An exposed isoleucine on a helix of mouse interleukin-20 sat in the middle of the site addressed here, with a leucine, an asparagine and two lysines close by. Variants of a 78-residue helical minibinder were ranked against this site, each compared with the baseline, meaning the best design up to that point. All complex structures were computed, and effects on binding were judged from those models rather than measured.

Target sequence: LKTLHLGSCVITANLQAIQKEFSEIRDSVQAEDTNIDIRILRTTESLKDIKSLDRCCFLRHLVRFYLDRVFKVYQTPDHHTLRKISSLANSFLIIKKDLSVCHSHMACHCGEEAMEKYNQILSHFIELELQAAVVKALGELGILLRWMEEML

Starting binder sequence: NKSEKKIKEVYKNLLGFEEEDIDLRFFLAKAAGLDSKKDLILVFYDTFQKHVRTSPGSVSDENLAAAAEFLEGLLRSL

Backbone model:
């Protein structure tokens, strides 16, 4: 277990287990992505580039985005992949709850920078056809996981 | 589906999860083929154990004990 530092918000996550689960579906999901020259998660290189106070809010929005727009929507006949997505979603729901506690304690400031960068990601997602956007965003999960790892 | 309603009540009222997030967990488990009563109880017991392990102190000891008693009781009923 590792501790993520998001300004005043401190949460615990098993990022190694999450990364392992994603690695088991990464290649197959990325093979479905026909828009390989486009990237949805391109608004920043690292969470360290976002003001410390804004990092919790940015991550909270991204976690909600993956749950609501990606995991919930992705379809495949491969039950193995769906079971991994179910398990990833479980981990993200726990992270979401912990970030919501930070938010309720005013430790999760939603400044203009955090919201602008999140809105750019959402805009990139919406510009693509839904099924293509979902497949691409799922394939890019490794980028989000790397960003989270950099907050340890 | 009395078990599903009780699981939702425990997760919402004792563990502090939002109802829509609990509904999402049910939905994804069922989409993955884990839709029997036994499967869903095991999914939520596993979720509970992971939550306790990763987020100690996020829920009161009284609520954790009550949730554990309920979920373990469901497991024994299988």
């Amino acid at each position: 277990l590792k501790t993520l530092h998001l300004g005043s918000c401190v949460i615990t996550a098993n990022l190694q287990a999450i990364q392992k689960e994603f690695s088991e579906i990464r290649d197959s999901v990325q093979a479905e992505d026909t828009n390989i020259d486009i990237r949805i998660l391109r608004t920043t290189e690292s969470l360290k580039d976002i003001k410390s106070l804004d990092r919790c809010c940015f991550l909270r929005h991204l976690v909600r985005f993956y749950l609501d727009r990606v995991f919930k929507v992705y379809q495949t006949p491969d039950h193995h992949t769906l079971r991994k997505i179910s398990s990833l979603a479980n981990s993200f729901l726990i992270i979401k709850k912990d970030l919501s506690v930070c938010h309720s304690h005013m430790a999760c400031h939603c400044g203009e920078e955090a919201m602008e960068k999140y809105n750019q990601i959402l805009s990139h997602f919406i510009e693509l056809e839904l099924q293509a956007a979902v497949v691409k965003a799922l394939g890019e999960l490794g980028i989000l996981l790397r960003w989270m790892e950099e907050m340890l | 589906n009395k078990s599903e309603k009780k699981i939702k009540e425990v997760y919402k009222n004792l563990l502090g999860f939002e109802e829509e997030d609990i509904d999402l967990r049910f939905f994804l488990a069922k989409a993955a083929g884990l839709d029997s009563k036994k499967d869903l109880i095991l999914v939520f017991y596993d979720t509970f154990q992971k939550h306790v392990r990763t987020s100690p102190g996020s829920v009161s000891d009284e609520n954790l004990a009550a949730a554990a008693e309920f979920l373990e009781g469901l497991l024994r009923s299988l």

## Trial 1: positions 50 and 58

Following the binder substitutions Lys50 to Tyr and Ser58 to Gln, the target was predicted to be bound worse than by the starting design. On helix 3, Lys50 had only grazed the target, whereas Tyr50 lay against target Asn14 and Ile94 and hydrogen-bonded to the Asn14 backbone. In the following loop, Gln58 turned faint contacts with target Lys97 and Asp98 into hydrogen bonds. Binder Phe27 and Thr54 lost their packing on target Lys72 and Leu1, respectively, which may have outweighed these gains. Neither substitution was kept.

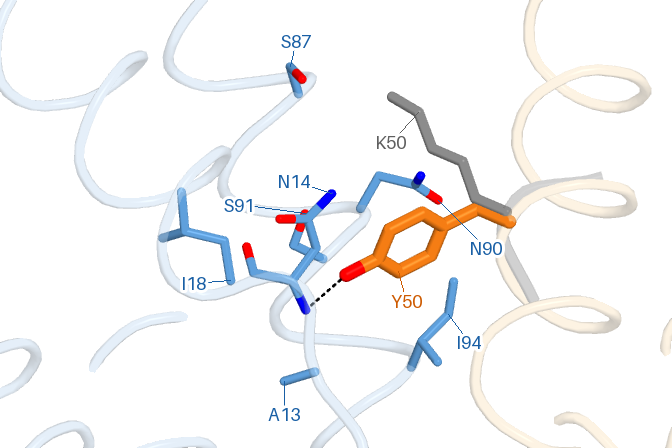
Lys50 to Tyr near target Asn14, Asn90 and Ile94, with the old side chain gray, the new one orange and target residues blue. The close-ups each come from a single predicted structure, whose polar contacts are dashed; a bond that most other predictions lack is treated as absent in the text.

## Trial 2: positions 31 and 53

With Ala31 to Lys and Arg53 to Glu introduced, the computed verdict was improvement. Ala31 on helix 2 had scarcely reached the target, but lysine rested on target Leu82 and hydrogen-bonded to the backbone of Lys72 and Tyr74. Backbone carbonyls are natural partners for its ammonium group. On helix 3, Glu53 settled against target Leu1, while binder Thr54 lost that contact. The credit could not be divided, and the pair became the baseline.

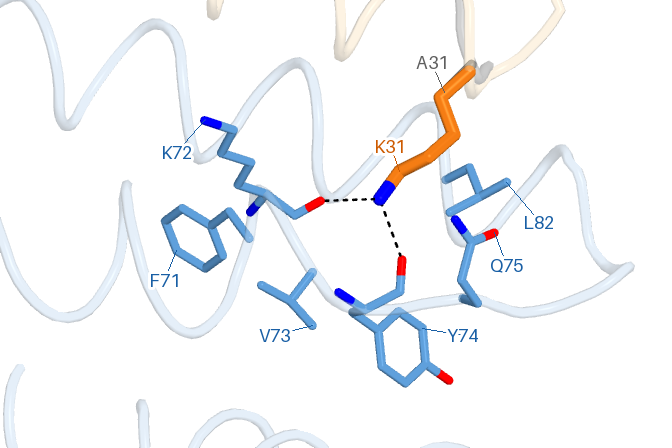
Ala31 to Lys beside target Lys72, Tyr74 and Leu82.

## Trial 3: positions 3 and 49

Modeling suggested that, with Ser3 to Leu and Gln49 to Lys, the binder gained a little affinity. Neither position, on helices 1 and 3 respectively, touched the target consistently before or after, so contacts did not explain the gain. Both substitutions were carried forward.

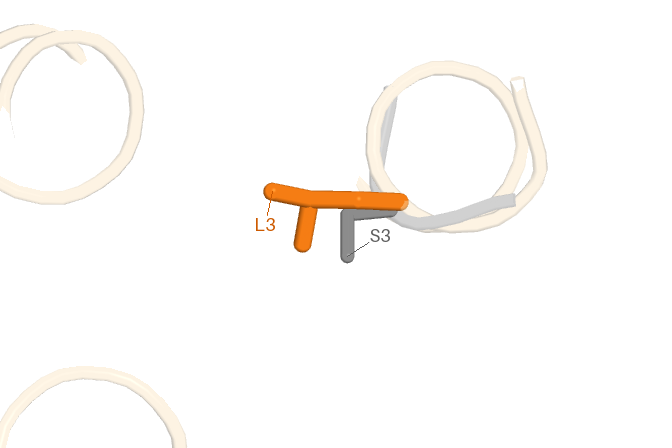
Ser3 to Leu, with no target residue near enough to be drawn.

## Trial 4: position 50

The Lys50 to His variant and the baseline were predicted to bind about equally. Like lysine, histidine only brushed target Asn90 and Ile94, so one marginal contact apparently replaced another. Binder Glu53 also came away from target Leu1. Lys50 stayed.

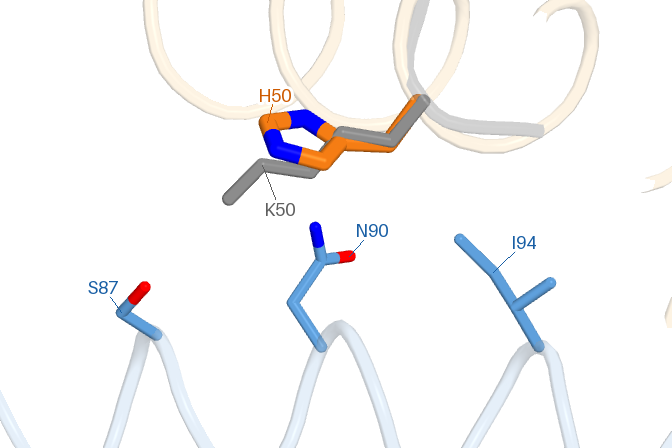
Lys50 to His near target Ser87, Asn90 and Ile94.

## Trial 5: position 21

The Asp21 to Trp variant's predicted affinity decreased sharply. Asp21 on helix 2 had lain against target Leu93 and Lys96, forming a salt bridge with the lysine. Tryptophan kept Leu93 and hydrogen-bonded to its backbone, but lost Lys96 altogether. Hydrogen bonds from binder Leu15 to target Lys97 and from binder Arg25 to target Asn90 also disappeared, although others formed. The bulky ring probably disturbed its surroundings as well as removing a charge pair. Asp21 was retained.

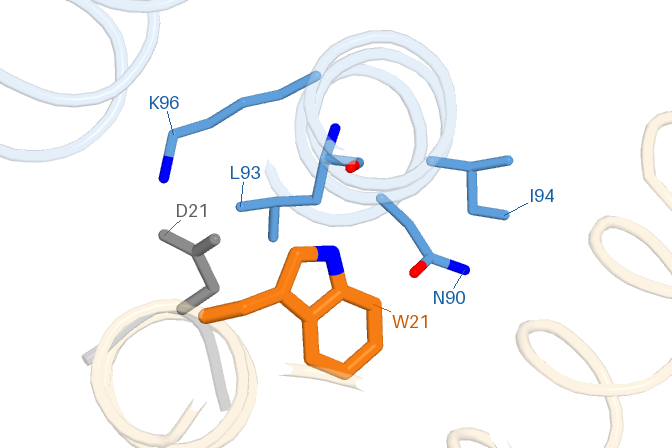
Asp21 to Trp among target Asn90, Leu93, Ile94 and Lys96.

## Trial 6: position 55

Ser55 to Tyr was likely a slight setback, according to the models. The new loop residue preserved serine's hydrogen bond to target Asp98, added one to the Thr12 backbone, and packed against Ile11, Thr12, Ile94 and Asp98. Farther away, the backbone of binder Ala32 lost its hydrogen bond to target Arg83. The richer local contacts did not account for the decline, and the baseline stood.

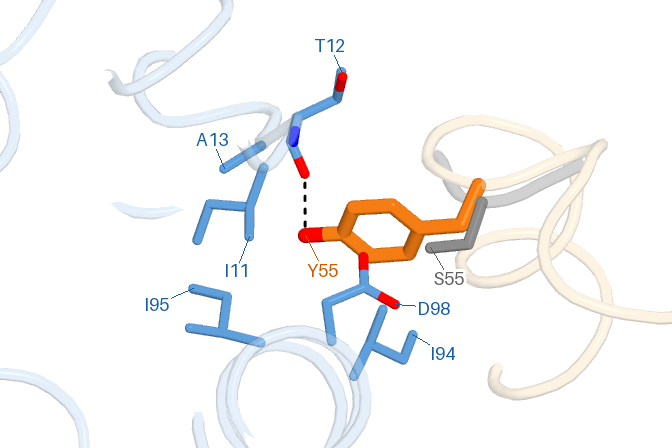
Ser55 to Tyr beside target Ile11, Thr12, Ile94 and Asp98.

## Trial 7: position 20

Following Glu20 to Asp, the target was expected to be bound about as well as by the baseline. Shortening this helix 2 side chain removed its salt bridge to target Lys96. That bridge seemed dispensable, perhaps because binder Asp21 already paired with the same lysine. The substitution was not adopted.

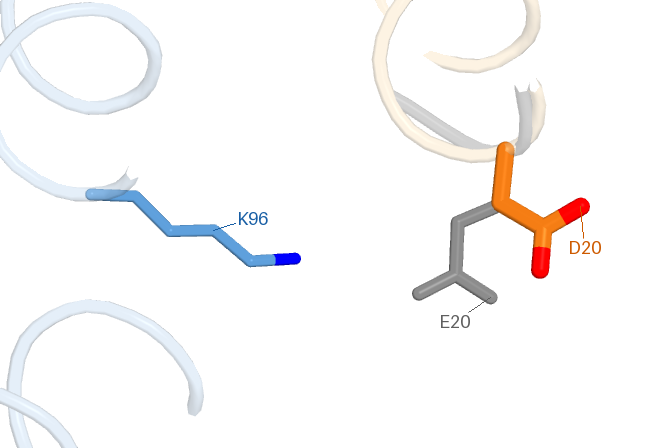
Glu20 to Asp near target Lys96.

## Trial 8: positions 21 and 50

When Asp21 to Tyr and Lys50 to Met were introduced, the predicted verdict was essentially no change. Tyr21 gave up the salt bridge but, unlike tryptophan, stayed against both Leu93 and Lys96 of the target, also reaching Leu67 and hydrogen-bonding to Asp68. Binder Glu18 picked up a salt bridge to target Lys96, and Met50 nestled against target Asn90, Ser91 and Ile94. Any of these might have compensated for losing the aspartate. Neither substitution was kept.

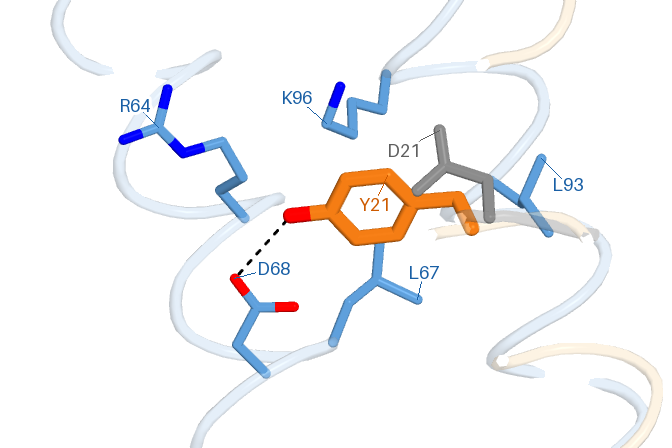
Asp21 to Tyr among target Leu67, Asp68, Leu93 and Lys96.

## Trial 9: position 47

Modeling suggested that, upon changing Thr47 to Met, the binder gained affinity. Threonine on helix 3 had touched and hydrogen-bonded to target Asn90. Methionine surrendered the bond but extended across Asn90, Leu93 and Ile94. Covering those exposed hydrophobic residues with a flexible, nonpolar side chain was plausibly worth more than the polar contact. Binder Arg25 and Lys31 also gained hydrogen bonds to the target backbone. Met47 joined the baseline.

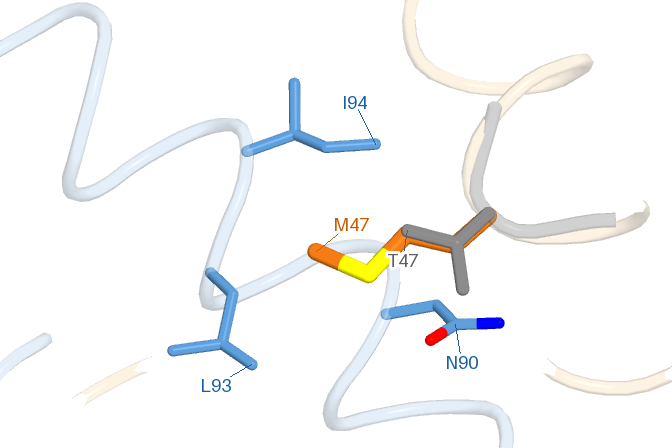
Thr47 to Met facing target Asn90, Leu93 and Ile94.

## Trial 10: position 17

Set against the baseline, the Phe17 to His variant was predicted to bind more weakly. Both rings, projecting from a binder loop, lay on target Ile94 and Lys97, but the smaller, more polar histidine was probably a poorer cover for their aliphatic carbons. Target Lys97 also lost hydrogen bonds to binder His51 and the Leu15 backbone. Phe17 remained.

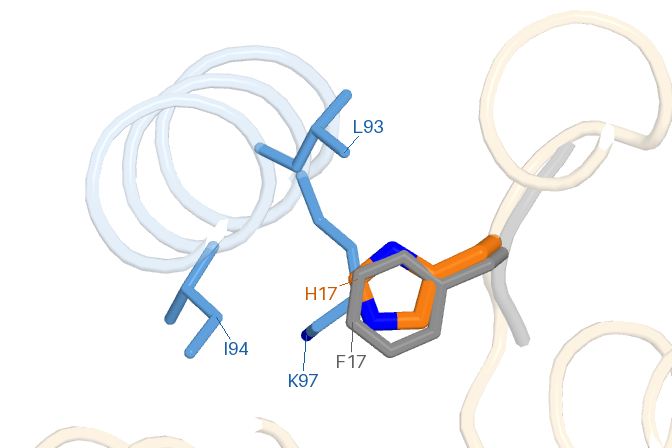
Phe17 to His beside target Leu93, Ile94 and Lys97.

## Trial 11: positions 29 and 51

With Ala29 to His and His51 to Gln, computed affinity was roughly maintained. Ala29 on helix 2 had just skimmed target Ser86, and histidine found no steady partner. On helix 3, Gln51 lost the packing on target Ile94 but kept the hydrogen bond to Lys97, suggesting that an amide could fill that role. The baseline was left unchanged.

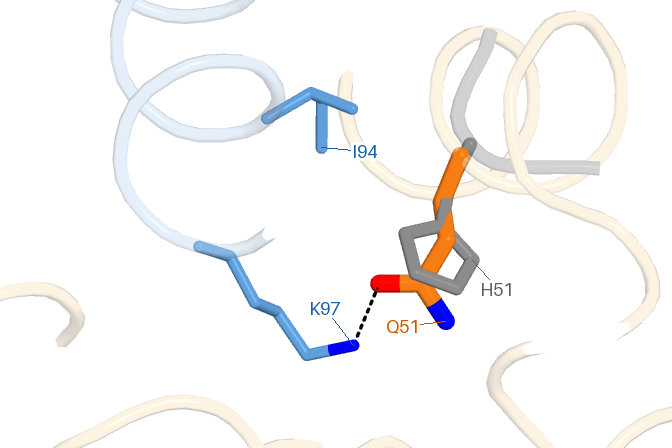
His51 to Gln near target Ile94 and Lys97.

## Trial 12: position 46

Asp46 to Asn was likely a wash for predicted binding. This helix 3 residue's hydrogen bond to target Asn90 faded to a glancing contact, and binder Met47 and Thr54 lost some packing. A new hydrogen bond from binder Lys50 to the backbone of target Ser87 may have offset this. Asp46 stayed.

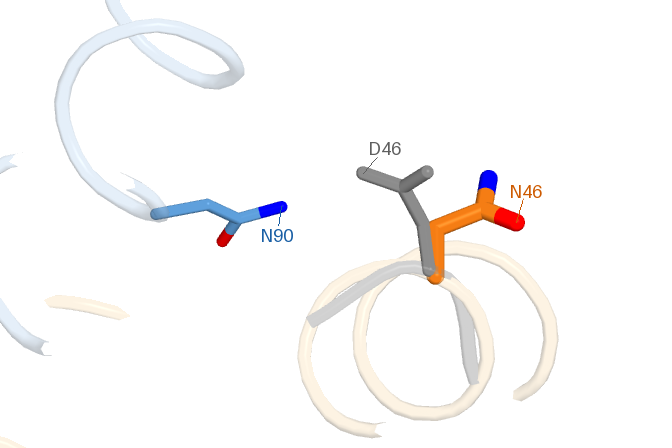
Asp46 to Asn beside target Asn90.

## Trial 13: positions 31 and 54

After Lys31 to Val and Thr54 to Val, the target was predicted to be bound about as well as before. Val31 lost lysine's hydrogen bonds to the backbone of target Phe71, Lys72 and Tyr74. Val54 on helix 3, shaped much like threonine, still rested on target Thr12 and Ala13. Either the lysine's bonds mattered little or something compensated, such as the new salt bridge from binder Lys50 to target Glu21. Neither valine was carried forward.

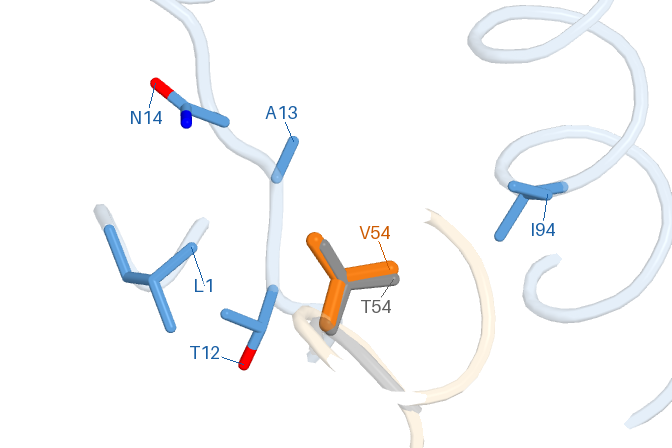
Thr54 to Val near target Leu1, Thr12, Ala13 and Asn14.

## Trial 14: position 25

With Arg25 to Met introduced, the modeled verdict was slight improvement. Arginine on helix 2 had hydrogen-bonded to target Ser86 and Asn90 and leaned on Leu93, whereas methionine kept only the Leu93 contact. Binder Leu28 regained target Ser86, and binder Lys50 hydrogen-bonded to target Ser91. Arginine's bonds may not have repaid the cost of partly burying its charge. Met25 was kept.

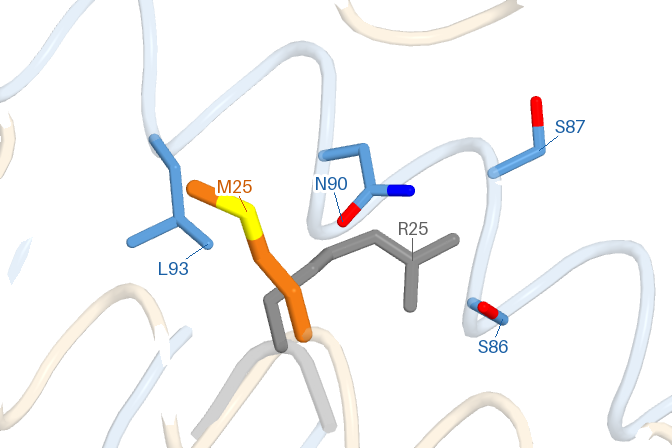
Arg25 to Met facing target Ser86, Asn90 and Leu93.

## What the predictions favored

The best design combined Ser3 to Leu, Arg25 to Met, Ala31 to Lys, Thr47 to Met, Gln49 to Lys and Arg53 to Glu. It was predicted to bind far better than the start, with a confidently modeled interface.

Final binder sequence: NKLEKKIKEVYKNLLGFEEEDIDLMFFLAKKAGLDSKKDLILVFYDMFKKHVETSPGSVSDENLAAAAEFLEGLLRSL

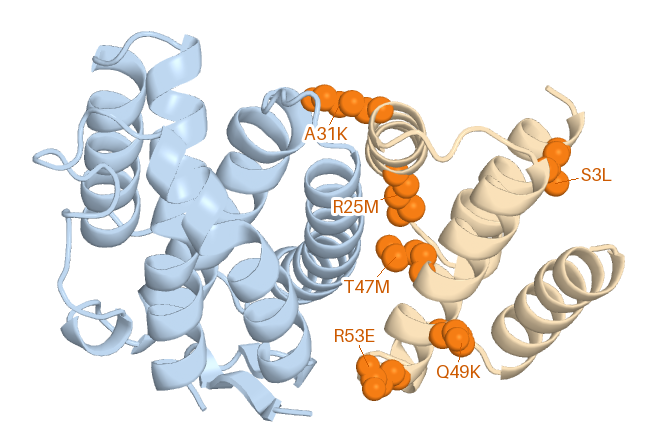
The final complex, with the target pale blue, the binder pale orange and side chains that differ from the start as orange spheres.

The predictions favored nonpolar cover for target Leu93 and Ile94, supplied by binder Phe17, Leu24, Met25 and Met47. Binder Leu28 and Ala32 extended that surface toward target Phe71 and Leu82. Around it, the preferred design placed an acid at position 21 against target Lys96, and hydrogen-bonding side chains at 51 and 55 against target Lys97 and Asp98. Binder Lys31 and Glu53 helped as a pair, though the lysine was not shown to be essential.

The substitutions to avoid were tryptophan at 21, histidine at 17, Tyr50 combined with Gln58 and, mildly, tyrosine at 55. Conservative substitutions at 20 and 46 made little difference, and extra hydrogen bonds alone were a poor guide to predicted affinity.